# Shaping a minibinder against a Flavobacterium DUF6265 protein

The target is a DUF6265 domain-containing protein from Flavobacterium, and the sequence shown may be just one domain of it. The site is a surface of beta strands bordered by loops, with both polar and nonpolar side chains.

Target sequence: MRQFFLFSALSLLLFSCTNNSKNEKIKASEWLLGEWVNQSKEGIVSENWSQPNDSTLVAGSFFIKEKDTLHFENIALTEKDGELLYETTIQGQNDDKPIVFPLLSETENELVFENLQNDYPQKIKYQRNSKSVITISISGKQAKKVVSEQFKMTKIK

Starting minibinder, 91 residues: MSEEERKEARERRWEELESWRANYELMERFLKSGIELSAGMINKMLDKLGRYGVPEEDIQKVRESPDPAKELLELVLKEKKKAEEEIERLS

In silico complex, binder last:
Amino acid sequence: MRQFFLFSALSLLLFSCTNNSKNEKIKASEWLLGEWVNQSKEGIVSENWSQPNDSTLVAGSFFIKEKDTLHFENIALTEKDGELLYETTIQGQNDDKPIVFPLLSETENELVFENLQNDYPQKIKYQRNSKSVITISISGKQAKKVVSEQFKMTKIK
Amino acid sequence: MSEEERKEARERRWEELESWRANYELMERFLKSGIELSAGMINKMLDKLGRYGVPEEDIQKVRESPDPAKELLELVLKEKKKAEEEIERLS
């Protein structure tokens, strides 16, 4: 009983330090920063991440599939009130309106975002494999089947 | 408009420009890569530039060029530099 109360008093002293730790999820996501490429015979995936301010990461992304199909998207990763949101705008989809994927789960080396109301994808995952390798996975239902795609990305800048 | 609303508008513009700059850098890398570009890929890039507010006159200059890929690279570099200068002014 008494040691529990002493531990609680110490927790109060730590409270002010945690209030100075805004944007902890953005800080924990800084391993995304840089330019990343997957190049294969099936196509090219590229993402370029930068940080305009303490609460936001942004990226440009483009995909070349089947040798001649090019897609662009813009990504914003924003932390507000402890919530991390992945927002994407894909050229030619959703009338160019942003689609929001809230953070579903996180570890030191993984971020998972999910929006079950979106047609495809419904889940977006970033995995840190090393300082210079990340894996991007997208998945969800498409035409009533669960599909997934995975891109192992190498840092080039 | 309140002072807070003005600050939020400036931050949204800053984030928008950073997002555009990220795509300009990807376009630049791709255009310099030596990978063969289809007319469809060039047109998709031009459509993206139009959505970023690049004047139609500049876009049409690329379409009419005898070397559209080279002219597109020059336009992307110009627009990237403009975005970088505006980002610096907002910082």

The binder meets the site with two helices. Each step makes substitutions in the best design so far and is compared with it. All structures and changes in binding come from computation, not measurement.

## Polar contacts and the patch at target Phe62

Problem: Is predicted binding diminished in the binder variant with arginine in place of Glu15, aspartate in place of Glu18, lysine in place of Arg29 and tyrosine in place of Lys44?

Solution: Yes, it is predicted to be greatly diminished. In the starting design, Glu15 hydrogen-bonds to target Asn53 and Thr56, Glu18 rests on target Pro52, Arg29 forms a salt bridge with target Glu35, and Lys44 lies against target Leu70, Phe72 and Gln91. The variant cannot be placed reliably, and no single substitution can be blamed.

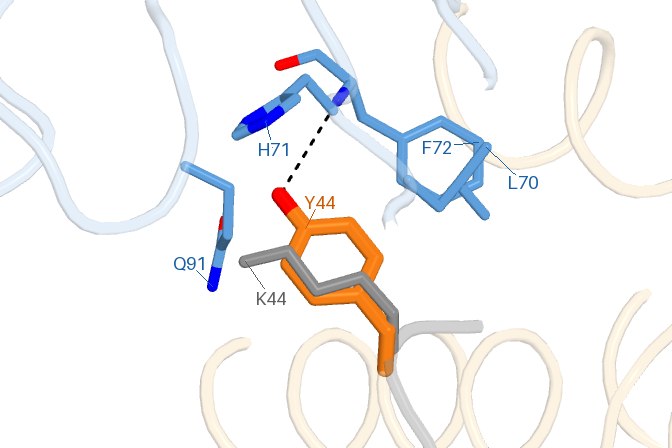
Tyrosine (orange) in place of binder Lys44 (gray), with target Leu70, Phe72 and Gln91 in blue. The close-ups each come from a single predicted structure, whose polar contacts are dashed; only those that persist from model to model count as bonds in the text.

Problem: In what direction, if any, would glutamine in place of binder Asp47 move predicted binding?

Solution: Steeply downward. Asp47, on helix 2, only grazes target Gln91, yet the variant has no dependable modelled position. The contacts do not explain so large a loss.

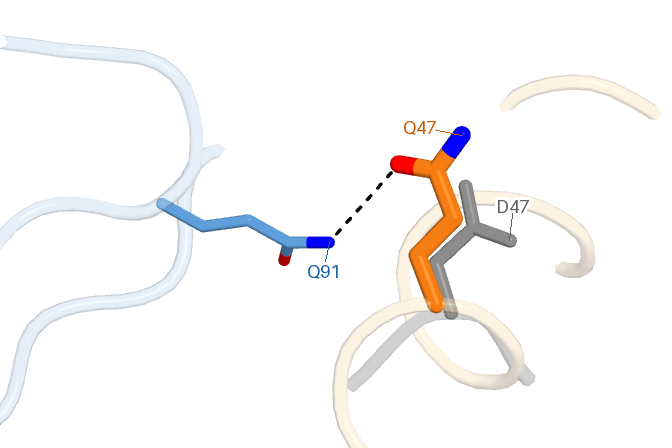
Glutamine in place of binder Asp47, with target Gln91.

Problem: Does tyrosine in place of binder Phe30 cost us anything in predicted binding?

Solution: Yes, a great deal. Phe30, on helix 1, sits against target Phe62 and Ile64, whereas the variant's placement is uncertain. Tyrosine adds only a hydroxyl, so this nonpolar patch may tolerate a polar group poorly.

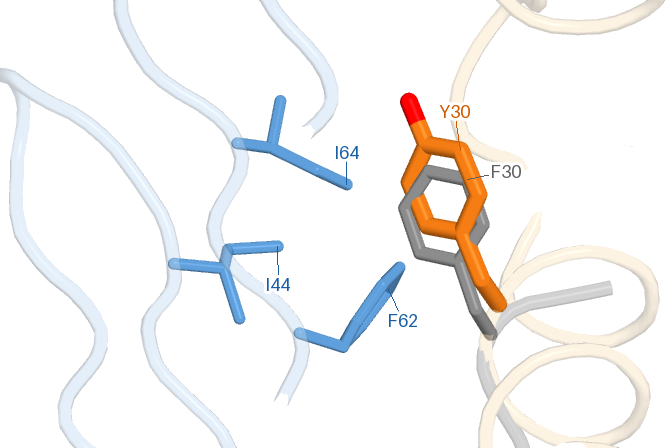
Tyrosine in place of binder Phe30, with target Ile44, Phe62 and Ile64.

Problem: Does aspartate in place of Ser19 reduce the binder's predicted affinity?

Solution: Yes, it reduces it sharply. Ser19, on helix 1, hydrogen-bonds to target Asn74, and the variant yields no trustworthy complex. A charge here may be costly to shield from water.

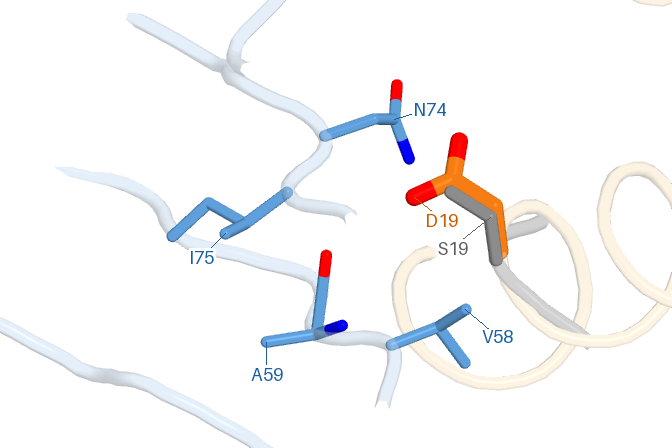
Aspartate in place of binder Ser19, overlaid on the earlier design's pose, with target Val58 and Asn74.

Problem: Is predicted binding diminished with threonine in place of binder Phe30?

Solution: Yes, diminished. Nothing can be said with confidence about what replaces the ring's contacts with target Phe62 and Ile64. Threonine is much smaller than tyrosine but shares its hydroxyl, again suggesting that polarity suits this patch badly.

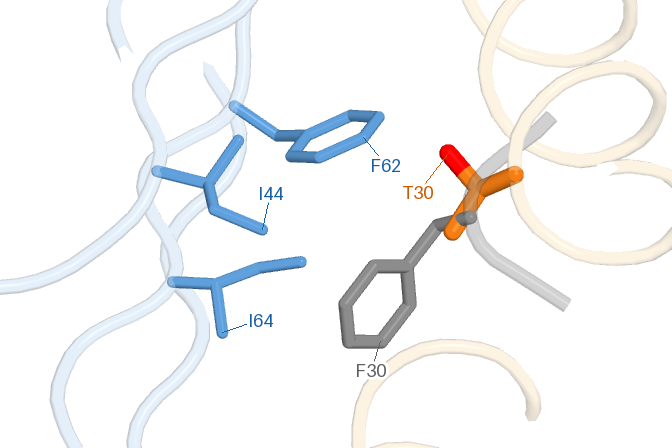
Threonine in place of binder Phe30, with target Ile44, Phe62 and Ile64.

Problem: Which way, if any, does predicted binding move when the binder has phenylalanine in place of Glu25, glutamine in place of Arg29, tyrosine in place of Phe30 and arginine in place of Met45?

Solution: Far downward. The substitutions disturb a hydrogen bond from Glu25 to target Asn48, the salt bridge to target Glu35, and the nonpolar contact of Met45 with target Leu70 and Phe72. The new contacts are uncertain. Tyrosine is already very damaging alone, so the other three cannot be judged. The starting design remains the best design so far.

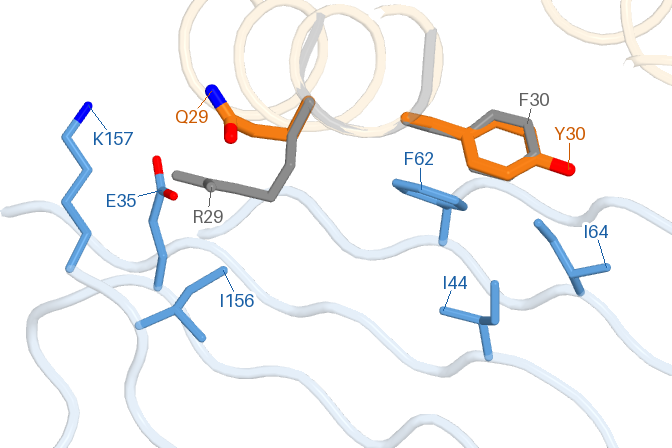
Tyrosine in place of binder Phe30 and glutamine in place of Arg29, overlaid on the earlier design's pose, with target Glu35, Phe62 and Ile64.

## The strands at target Val58 and Asn74

Problem: Does isoleucine in place of binder Ser19 cost us anything in predicted binding?

Solution: No, it brings a large predicted gain and is carried forward. Serine's hydrogen bond gives way to packing against target Val58 and Asn74. Together with the aspartate result, this suggests that the spot prefers nonpolar bulk. Hydrogen bonds also appear from binder Glu18 to target Ser50, and from binder Asp47 and Lys48 to target Gln91, so both helices may be seated better.

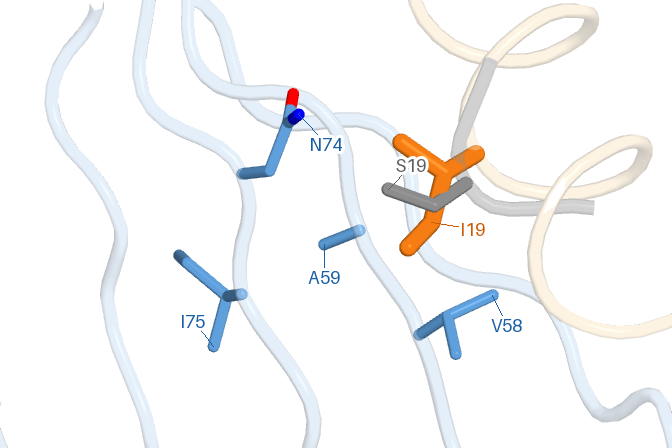
Isoleucine in place of binder Ser19, with target Val58 and Asn74.

## Around helix 2 and the target's loops

Problem: Does glutamine in place of Met41 reduce the binder's predicted affinity?

Solution: No, it raises it, and glutamine is kept. Met41, on helix 2, leans on target Lys67 and Asp68. Glutamine hydrogen-bonds to the backbone of target Lys67 and Thr69 while touching Leu70. With a similar reach and an amide tip, it probably suits the loop's exposed backbone better.

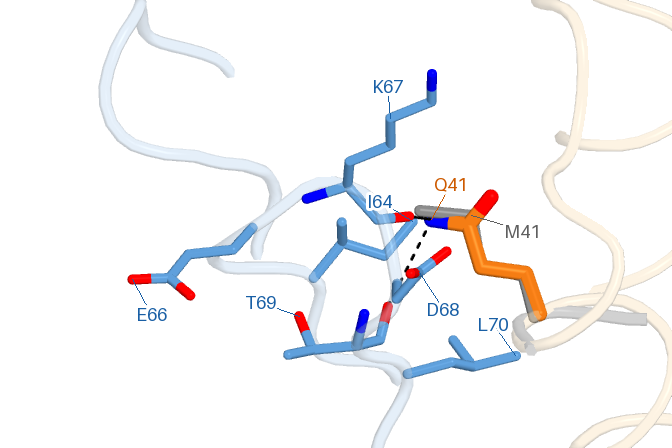
Glutamine in place of binder Met41, with target Lys67, Asp68, Thr69 and Leu70.

Problem: Is predicted binding diminished with leucine in place of binder Lys48?

Solution: Yes, diminished, so lysine stays. From helix 2 it lies along target Phe72 and Gln91 and hydrogen-bonds to the latter. Leucine keeps only the Phe72 contact, which suggests that lysine's length and polar tip matter.

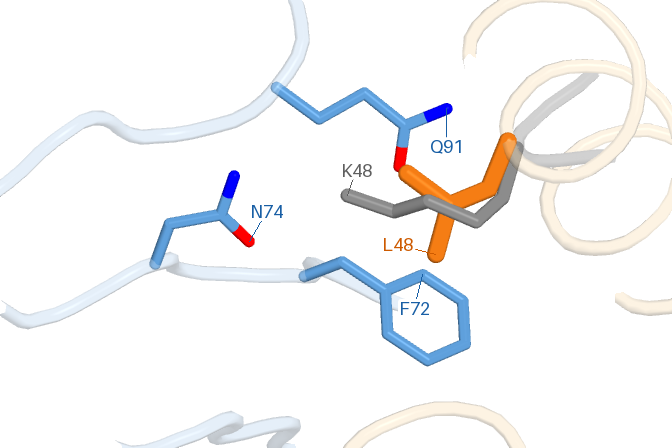
Leucine in place of binder Lys48, with target Phe72, Asn74 and Gln91.

Problem: In what direction, if any, would histidine in place of binder Ser38 move predicted binding?

Solution: Downward, so serine stays. Ser38, in a binder loop, hydrogen-bonds to the backbone of target Lys67. The bulkier histidine rests against target Lys67 and Asp68 without that bond, apparently a poor exchange.

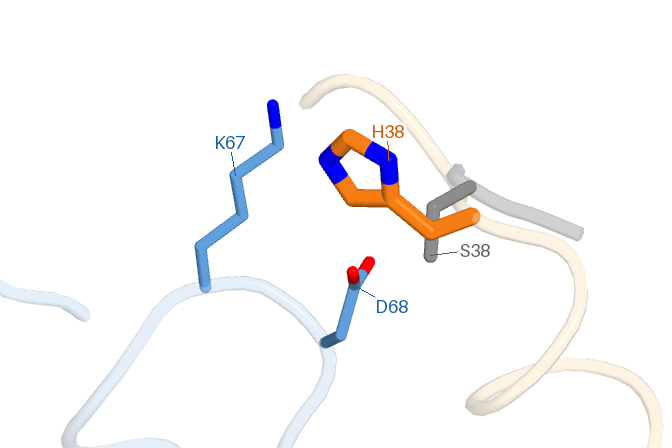
Histidine in place of binder Ser38, with target Lys67 and Asp68.

## Across the strands and out to the rim

Problem: Does serine in place of binder Ala22 cost us anything in predicted binding?

Solution: Yes, the predicted loss is large, and alanine stays. Ala22, on helix 1, nestles against target Asn48, with a hydrogen bond involving the backbone. Serine still touches that residue and bonds to its backbone, while binder Lys44 gains a backbone hydrogen bond with target Gln91. These contacts leave the loss unexplained, though a hydroxyl may fit poorly in so close a space.

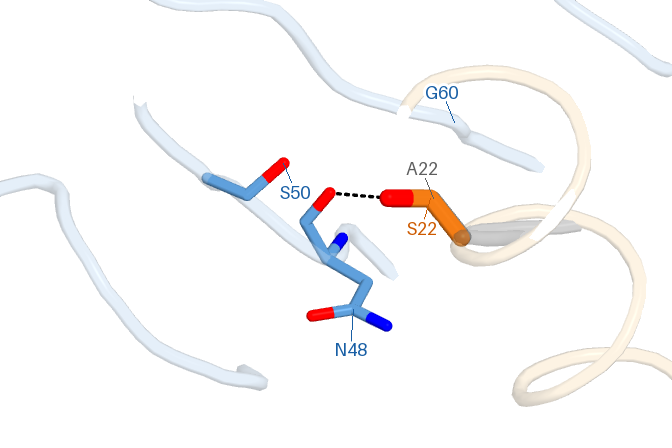
Serine in place of binder Ala22, with target Asn48, Ser50 and Gly60.

Problem: Does leucine in place of Phe30 reduce the binder's predicted affinity?

Solution: No, it raises it, and leucine joins Ile19 and Gln41 in the best design so far. Before this step, the ring touches target Ile44, Phe62 and Ile64. Leucine keeps the last two, and binder Gln41 gains contact with target Asp68. Considering tyrosine and threonine too, the patch seems to want a fully nonpolar side chain, which need not be aromatic.

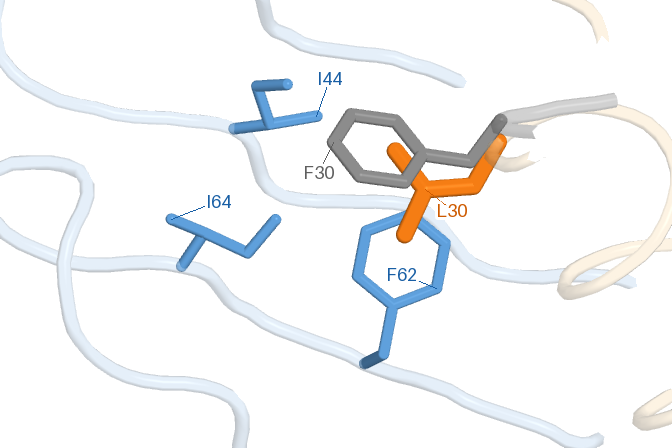
Leucine in place of binder Phe30, with target Ile44, Phe62 and Ile64.

Problem: Is predicted binding diminished with histidine in place of binder Glu18?

Solution: No, it is about the same, and the substitution is not adopted at this step. Histidine keeps this helix 1 position against target Pro52 but loses the hydrogen bond to target Ser50. A new bond from binder Trp14 to the backbone of target Pro52 may compensate.

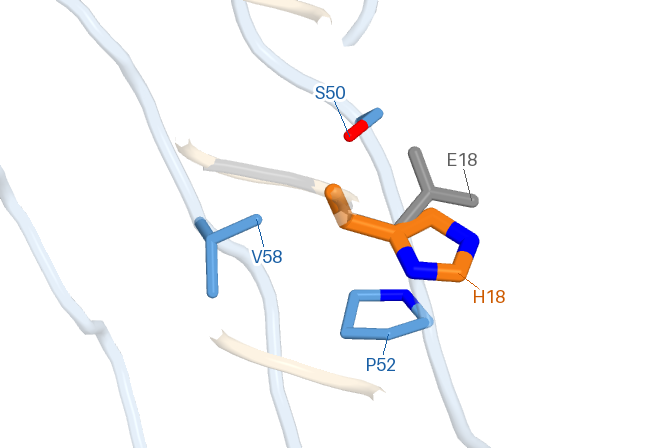
Histidine in place of binder Glu18, with target Ser50 and Pro52.

Problem: Which way, if any, does predicted binding move when the binder has tyrosine in place of Ile19, threonine in place of Ala22, glycine in place of Glu25 and alanine in place of Met27?

Solution: Far downward, and none is kept. Tyrosine retains isoleucine's partners and bonds to the backbone of target Ile75 and Ala76. Threonine bonds to target Ser50 but loses the backbone bond with target Asn48. Glycine gives up another bond to Asn48, and alanine no longer reaches target Phe72. Elsewhere, binder Arg29 gains bonds to target Ser46 and Asn48, while binder Glu15 loses its bond to target Asn53. Lost packing, crowding or glycine's tendency to loosen a helix could outweigh the new bonds, but this step cannot separate them.

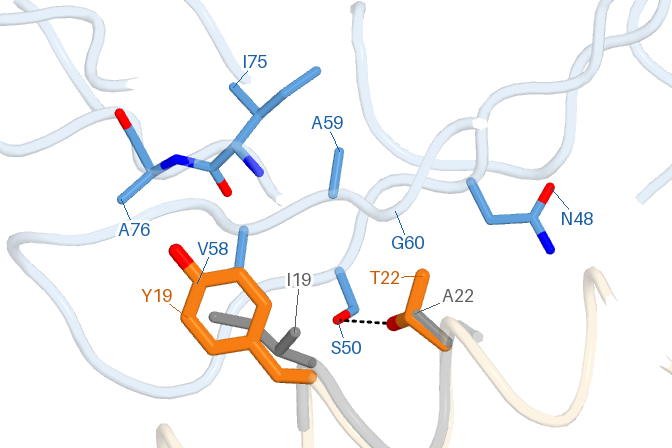
Tyrosine in place of binder Ile19 and threonine in place of Ala22, with target Asn48, Ser50, Val58 and Ile75.

Problem: Does a binder with valine in place of Glu15, histidine in place of Glu18, phenylalanine in place of Arg51 and leucine in place of Tyr52 cost us anything in predicted binding?

Solution: No, predicted binding improves, and all four are kept. On helix 2, phenylalanine trades arginine's salt bridge with target Asp96 for packing across target Thr89, Gln91 and Asp96. Leucine, like the tyrosine before it, only brushes target Asn74. On helix 1, valine gives up hydrogen bonds to target Asn53 and Thr56 and makes little contact, while histidine stays on target Pro52 without the Ser50 bond.

Binder Trp14 and Asp47 gain backbone-mediated hydrogen bonds with target Pro52 and Gln91, respectively, and binder Lys48 loses its packing against Gln91. Histidine alone makes little difference, so the gain probably involves the other substitutions, but none can be credited individually.

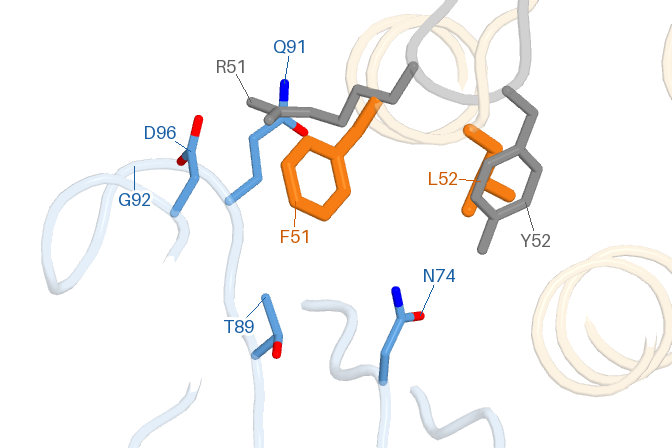
Phenylalanine in place of binder Arg51 and leucine in place of Tyr52, with target Asn74, Thr89, Gln91 and Asp96.

## The whole interface

The best design overall carries Val15, His18, Ile19, Leu30, Gln41, Phe51 and Leu52. It is predicted to bind far better than the start, and its interface is modelled with confidence.

Final sequence: MSEEERKEARERRWVELHIWRANYELMERLLKSGIELSAGQINKMLDKLGFLGVPEEDIQKVRESPDPAKELLELVLKEKKKAEEEIERLS

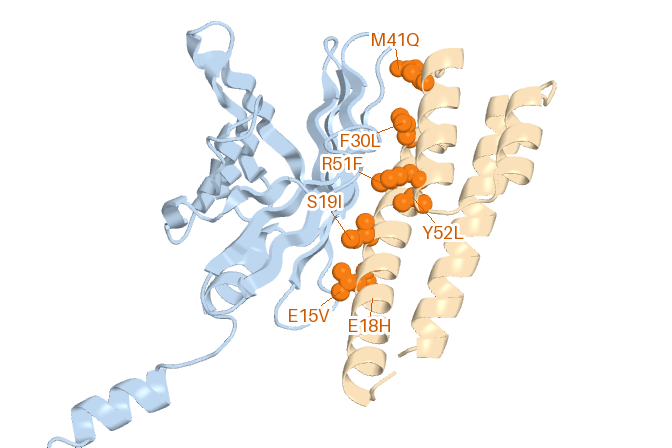
The final complex, with the target pale blue, the binder pale orange and side chains that differ from the start as orange spheres.

On the target's strands, the predictions favor nonpolar side chains: binder Ile19 against target Val58 and Asn74, and binder Leu30 against target Phe62 and Ile64, with a small Ala22 between them. Binder Leu26, Met27 and Met45 extend this packing, while Asn23, Glu25 and Arg29 make polar contacts with target Asn74, Asn48 and Glu35, though none of these six is varied alone.

Near the target's loops, the predictions favor hydrogen-bonding side chains at binder Ser38 and Gln41, along with keeping Asp47 and the long, charged Lys48. Binder Phe51 is supported only as part of a group.

They disfavor a negative charge at binder position 19, hydroxyls at 22 or 30, histidine at 38, glutamine at 47 and leucine at 48. New hydrogen bonds alone do not assure better predicted binding.